Designing a minibinder against a DUF86 domain-containing protein from Caldicellulosiruptor

The target was a DUF86 domain-containing protein from Caldicellulosiruptor, with this sequence: MVKREIVTQKVENIKARLKKIRLFSDLTLEQFLEDGIAQDVVVFNLFLIVQNLIDIGNHIISDNSLGEPSSYSDIPIILKRAKILSENEMQIFKSMIQFRNIIAHEYGKIDLHIVYDIFKNKLADIELIVSKFIEYCGI

The binder started out as: MSERRRLLREYLQEMLEDFDAILEEFDEDADDYISEEERRREREALAELRKPAERMLEYLEENE

Modelled complex:
């Protein structure tokens, strides 16, 4: 059984980081591209959000013996196979992990147009994955 | 200094604390399902990602 306290803490961390990202939601694309501070805050919080999602996914897989991931990208696949995520939700989470890996390993090559699109249009995808974890864990 | 710069400084400080907590958890926690090689690689990547945030916080503090 996944510990509800651990998952609850990580969910609250994700919510706090979404709130920080939303402080910049009034920026136009032009303003965002000229504001290196806003860029770094958004990127760092997106990285930390996805890391928390990975950690929750790992706890679920481990506590329920659902498989043995060999990389973070295996986590959404295992969760879909266990019917915790739909195919669409698995692809969303997999894309988040791919983006997280770009942040971690290729920080200077991040496409800021993609970053802007994520925080303006795709925060609901993050909330969707969080909601699936909340539902499964019963919190 | 503008209110946005003060807010950013506070967020960077909090984010550095969160990075440190994640790194500590990485060394001690349930991520032991990740291979030893991948664990080491991810820890190194997290440590490198932390450095730009440190430099930016230093810049903000020096230019206050």
């Amino acid at each position: 059984m996944v510990k509800r306290e651990i998952v609850t803490q990580k969910v609250e961390n994700i919510k706090a980081r979404l709130k920080k990202i939303r402080l910049f939601s009034d920026l136009t694309l032009e303003q965002f591209l000229e504001d290196g501070i806003a860029q770094d805050v958004v990127v760092f919080n997106l990285f930390l959000i996805v890391q928390n999602l990975i950690d929750i996914g790992n706890h679920i897989i481990s506590d329920n013996s659902l498989g043995e991931p060999s990389s973070y990208s295996d986590i959404p696949i295992i969760l879909k196979r266990a019917k915790i995520l739909s195919e669409n939700e698995m692809q969303i989470f997999k894309s988040m992990i791919q983006f997280r890996n770009i942040i971690a390993h290729e920080y200077g090559k991040i496409d800021l147009h993609i970053v802007y699109d994520i925080f303006k249009n795709k925060l609901a995808d993050i909330e969707l994955i969080v909601s699936k974890f909340i539902e499964y864990c019963g919190i | 200094m503008s209110e946005r710069r003060r807010l950013l400084r506070e967020y960077l400080q909090e984010m550095l604390e969160d990075f440190d907590a994640i790194l500590e958890e990485f060394d001690e926690d349930a991520d032991d399902y990740i291979s030893e090689e991948e664990r080491r690689r991810e820890r190194e990547a997290l440590a490198e990602l932390r450095k730009p945030a440190e430099r930016m916080l230093e810049y903000l503090e020096e230019n206050e």

Every structure and binding effect here was predicted by computer, and none was measured.

Carrying R4Y and L46F, the first mutant was predicted to bind more weakly than the starting design. The mutations put aromatic rings in the binder's first and second helices. Neither design could be placed reliably on the target, so contacts offered no explanation, and the start remained the running best.

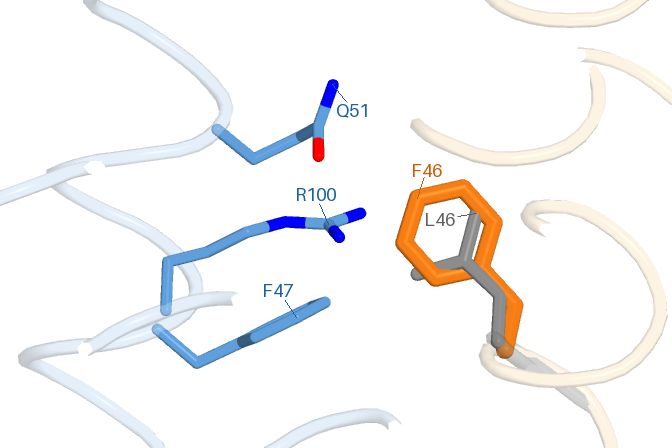
L46F near target Phe47, Gln51 and Arg100, with the old side chain gray, the new one orange and target residues blue. In every panel, a dashed line is a polar contact in that particular model; only those that persist from model to model count as bonds in the text.

The predicted effect of L7F, E42K and A45G was weaker binding. The first helix gained a ring, while the second had a charge reversed and took a glycine, which generally destabilizes helices. With the placement still uncertain, no cause could be assigned.

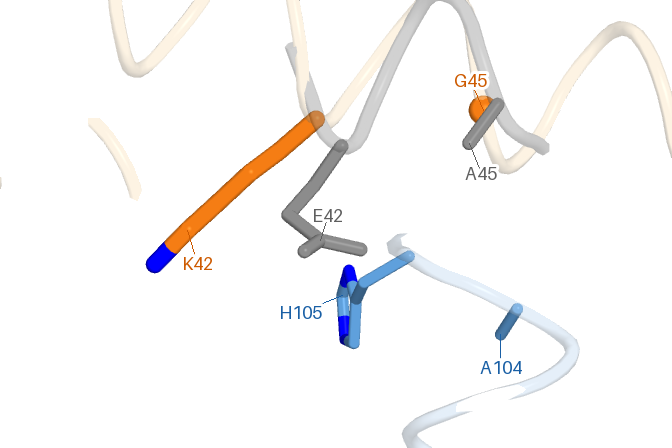
E42K and A45G near target Ala104 and His105, with the old binder laid onto the new pose.

When I22S and E25K were introduced in the first helix, with L49I in the second, the modelled complex was weaker. A hydrophobic side chain had become small and polar, an acid had become a base, and a leucine had changed its branching. Again there were no trustworthy contacts to interpret.

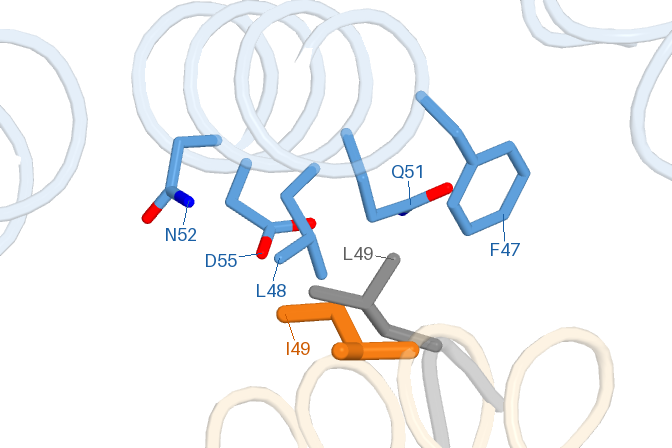
L49I near target Phe47, Leu48 and Gln51, with the old binder laid onto the new pose.

Taking on E25D and L46I brought essentially no change in predicted binding. These conservative swaps, one in each helix, preserved an acid and a hydrophobe. The binder still had no settled position, and we kept the starting design.

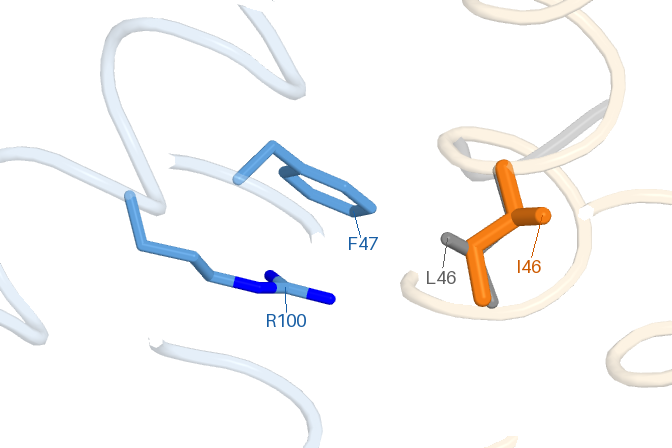
L46I near target Phe47 and Arg100.

The modelled grip of the Y11V, F19Y and M56H mutant was far tighter than before. At last the binder had a well-defined position. On its first helix, Val11 rested against target Val41 and Tyr19 against target Phe44. On its second, His56 lay against target Gly36 and Ile37, hydrogen-bonding to the Gly36 backbone and to Asp40.

The chemistry looked complementary: nonpolar surfaces met, and histidine offered an acidic neighbor the hydrogen bonding that methionine could not. We couldn't divide the credit among the mutations, and all three went into the new running best.

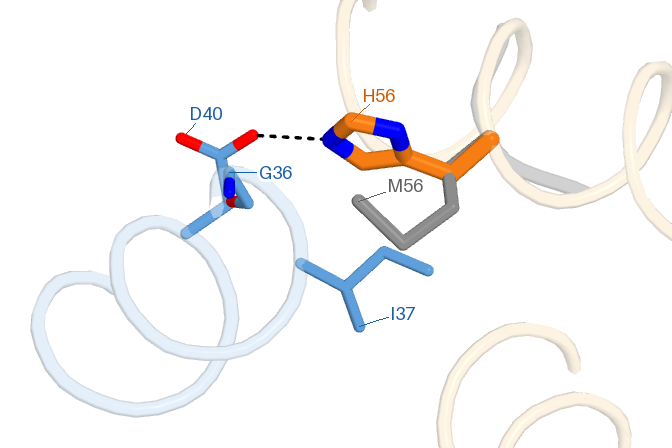
M56H with target Gly36, Ile37 and Asp40, with the old binder laid onto the new pose.

For R41I, A45T and L46F, all in the second helix, the prediction was a gain in binding. Binder Ile41 touched target His105, as arginine had. Thr45 kept alanine's contact with target Ala104 and added a hydrogen bond to its backbone. Phe46 retained leucine's contact with target Phe47 and also reached Ala104.

Elsewhere, binder Glu42 settled against His105 and binder Ile22 moved from target Leu48 to Phe44, while contacts with target Ile37 and Asp40 thinned. The added hydroxyl and larger ring plausibly improved the fit, although L46F had earlier appeared in a losing mutant, in a different background. We carried all three forward.

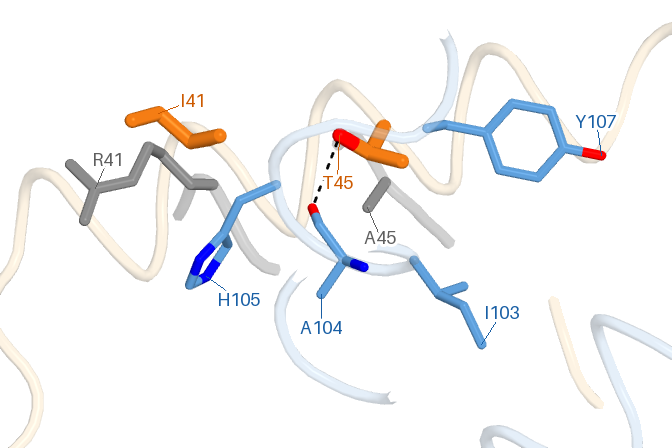
A45T and R41I near target Ile103, Ala104, His105 and Tyr107.

With R4Y, L7M and Y33F, the binder's computed interaction was far weaker than that of the running best. In the first helix, Arg4 had hydrogen-bonded to the backbone of target Leu23, whereas tyrosine only grazed Phe24 and Asp35. Met7 made firmer contact with Leu23 than leucine had. In the binder's loop, Phe33 still covered target Pro69 through Tyr72 but lacked tyrosine's hydroxyl for bonding to Asn58.

Binder His56 also lost its bond to the Gly36 backbone, and Ile41 left His105. Some nonpolar contacts were gained, but apparently too little to compensate.

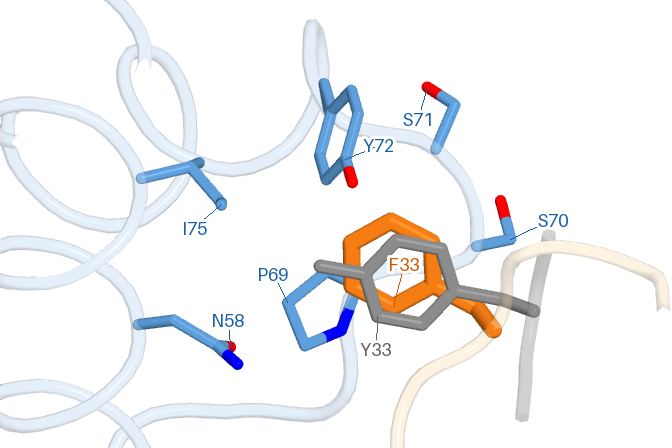
Y33F with target Asn58 and Pro69 through Tyr72.

The expected effect of D31L and Y33S, both in the loop, was much weaker binding. Binder Asp31 had hydrogen-bonded to target Tyr72, and leucine found no lasting partner. Ser33 merely brushed Pro69 and Ser70, giving up tyrosine's broad contact and its bond to Asn58. Together, these changes probably left the loop with little to hold.

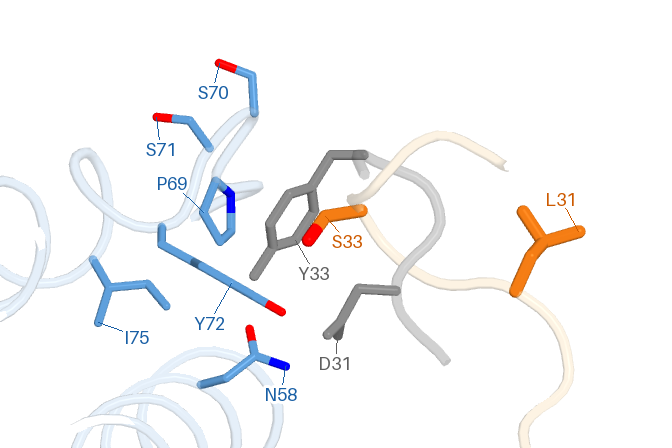
Y33S and D31L near target Asn58 and Pro69 through Tyr72.

When D18A and P52Y were introduced, the predicted complex was weaker. Asp18, in the binder's first helix, had formed a salt bridge with target Arg17 and touched Phe44 and Leu48. Alanine kept only Phe44. In the second helix, Pro52 had skimmed target Asp40, while tyrosine leaned on target Tyr107.

Binder Glu38 also lost His105, and His56 lost its backbone bond. Removing the charge pair was a plausible cause, but the bulky tyrosine could have contributed too.

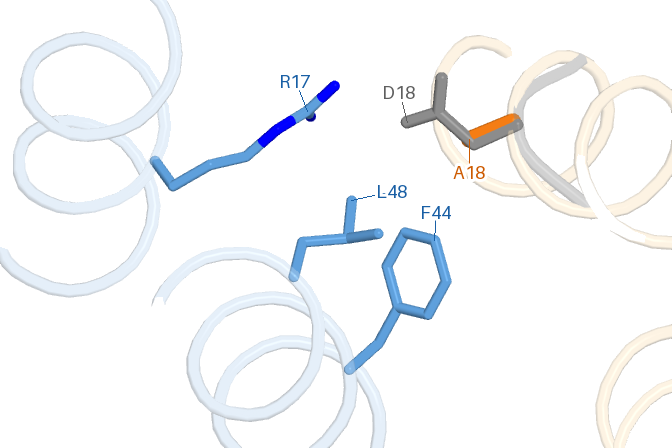
D18A with target Arg17, Phe44 and Leu48.

Taking on R4Y, E42A and T45S led to a large predicted loss of binding. Binder Glu42 had made a salt bridge with target Arg100, a hydrogen bond to His105, and close contact with Ala104 and His105. Alanine made only glancing contacts. Ser45 touched target Phe47 and Ala104 but lost threonine's backbone bond, despite having a hydroxyl. Tyr4 traded arginine's bond to Leu23 for contact with Phe24 and a bond to Asp35.

The whole binder shifted, and its Asp31 let go of Tyr72. The lost polar contacts may have been holding it in register.

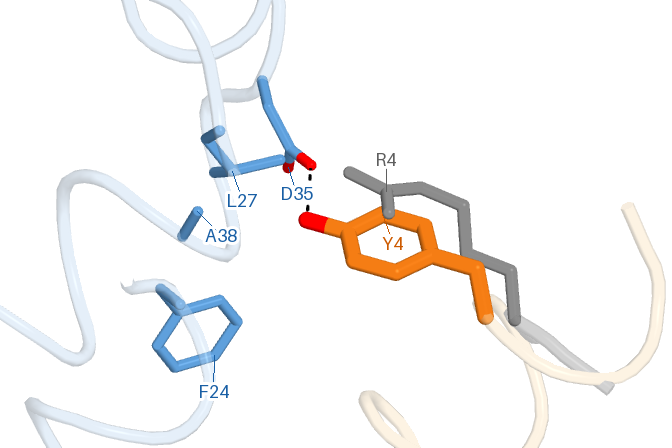
R4Y near target Phe24, Leu27, Asp35 and Ala38, with the old binder laid onto the new pose.

The computed grip of the Y33L, I34L and H56R mutant was about as tight as before. In the loop, Leu33 lost Asn58 and Ser70 but kept target Pro69, Ser71 and Tyr72, and Leu34 touched Tyr72 as isoleucine had. Arg56 retained histidine's contacts with Gly36 and Ile37 and formed a salt bridge with Asp40. Binder Phe46 also picked up Phe44.

So the bond to Asn58 was dispensable here, perhaps offset by the salt bridge, and its loss alone need not explain the Y33F mutant. We left the running best unchanged.

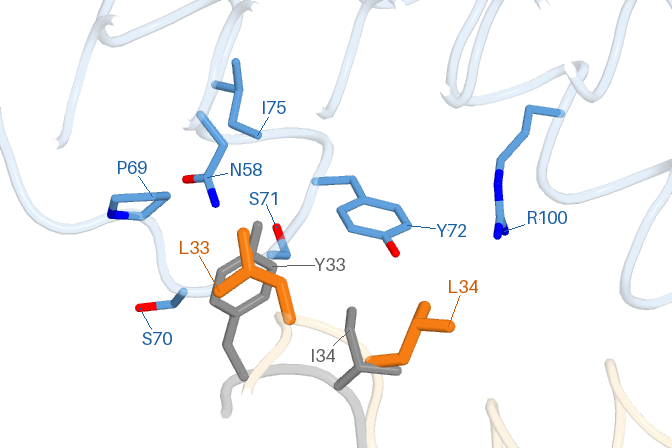
Y33L and I34L near target Asn58, Pro69 through Tyr72, and Arg100.

For E14K, Y33H and E42Q, the prediction was a large loss of binding. The mutant no longer had a reliable position, so only the old contacts could guide us. Glu14, in the binder's first helix, had paired with target Lys20, which a lysine would be expected to repel. Neutral Gln42 could not reproduce the salt bridge to Arg100, and histidine offered a smaller, more polar ring to the target's loop. Any of these might have mattered.

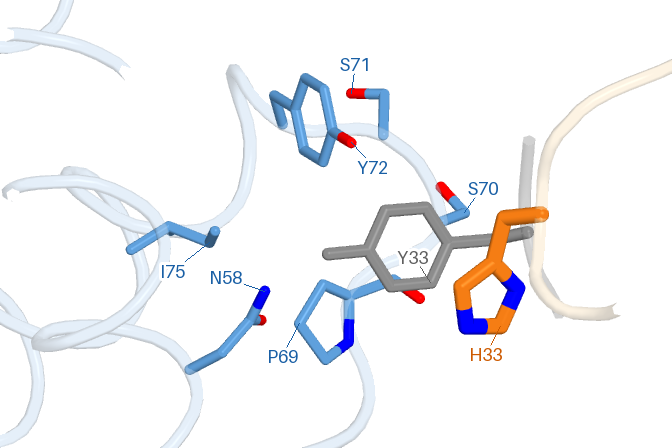
Y33H near target Asn58 and Pro69 through Tyr72, with the mutant laid onto the earlier design's pose.

Carrying E14I, M15T and E38A, the binder was predicted to interact far more weakly than the running best. Its placement again became uncertain. Isoleucine removed the charge facing Lys20. Binder Met15 had stretched across target Asp40, Val41 and Phe44, a span probably beyond threonine, and Glu38 in the second helix had touched His105. Both mutants that removed Glu14 had fared very poorly, which suggested a role for its salt bridge without isolating it.

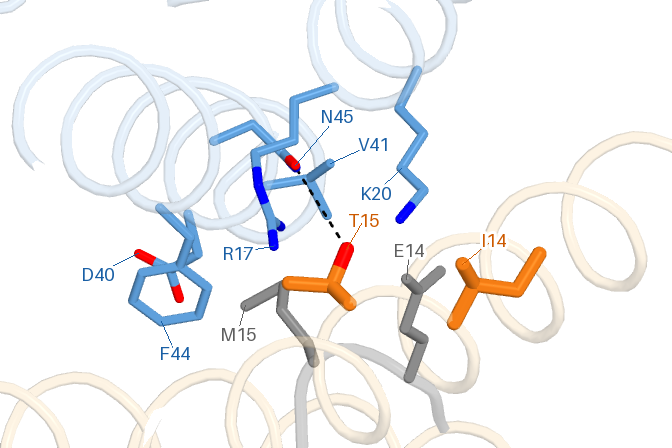
M15T and E14I near target Arg17, Lys20, Asp40, Val41 and Phe44.

The predicted effect of L7F and L60V was neither stronger nor weaker binding. Binder Phe7 only grazed target Leu23, like the leucine before it. Near the end of the second helix, the shorter Val60 loosened leucine's contact with target Ile37. These peripheral positions seemed tolerant of size, and we kept neither mutation.

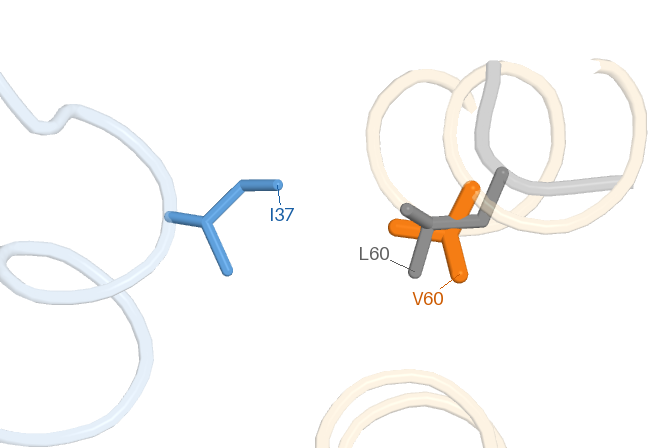
L60V with target Ile37.

When A47T and P52Q were introduced in the second helix, the modelled complex was tighter. Neither alanine nor threonine at binder position 47 made sustained contact with the target. Gln52, however, hydrogen-bonded to target Asp40, which proline had only skimmed. Replacing proline may also have steadied the helix, though the tyrosine mutant had shown that removing it did not guarantee a gain.

Binder Phe46 gained Phe44, while His56 kept its hydrogen bond to Asp40 but lost close packing there and its bond to Gly36. That backbone bond thus appeared expendable. Gln52 was the more obvious contributor, but was never tested alone, and both mutations entered the running best.

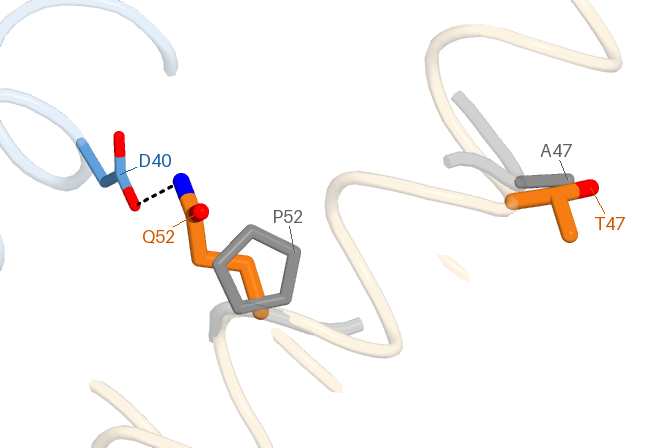
P52Q and A47T with target Asp40.

Taking on E42L and F46I brought a predicted loss of binding. Binder Leu42 touched target Phe47 and Ala104 but gave up glutamate's bonds to Arg100 and His105. Phe46 had nestled against target Phe44 and Phe47, whereas isoleucine scarcely reached Phe44. Binder Thr45 also lost its packing against Ala104. Aliphatic side chains were apparently poor substitutes for this combination of a charge pair and an aromatic cluster.

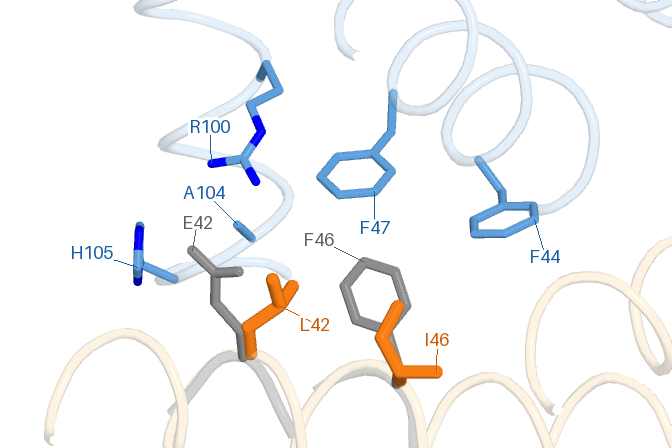
E42L and F46I with target Phe44, Phe47, Arg100, Ala104 and His105.

The best design overall therefore carried Y11V, F19Y, R41I, A45T, L46F, A47T, P52Q and M56H. It was predicted to bind far better than the start, with a well-defined interface, and its sequence was: MSERRRLLREVLQEMLEDYDAILEEFDEDADDYISEEERRIERETFTELRKQAERHLEYLEENE

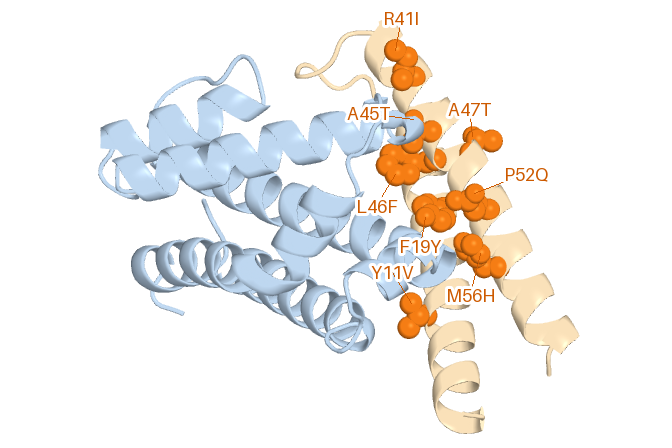
The whole final complex, with the target pale blue, the binder pale orange and side chains that differ from the start as orange spheres.

So what did this target want? The predictions favored nonpolar coverage of its Ile37, Val41, Phe44 and Phe47, supplied by binder Val11, Leu12, Met15, Ile22 and the aromatic Tyr19 and Phe46. Around that core they favored acids at binder positions 14, 18 and 42, facing target Lys20, Arg17 and Arg100. They also favored hydrogen-bond donors: Thr45 for the Ala104 backbone, and Gln52 and His56 for Asp40, with arginine a plausible alternative at 56. In the binder's loop, they favored Asp31 and a sizable side chain at 33, tyrosine or possibly leucine, against the target's Pro69 to Tyr72 stretch.

The predictions argued against removing those acids, shrinking Met15 or Phe46, putting serine, histidine or phenylalanine at 33, or putting tyrosine at 4 or 52. Since every mutant combined mutations, these preferences remained inferences about individual positions.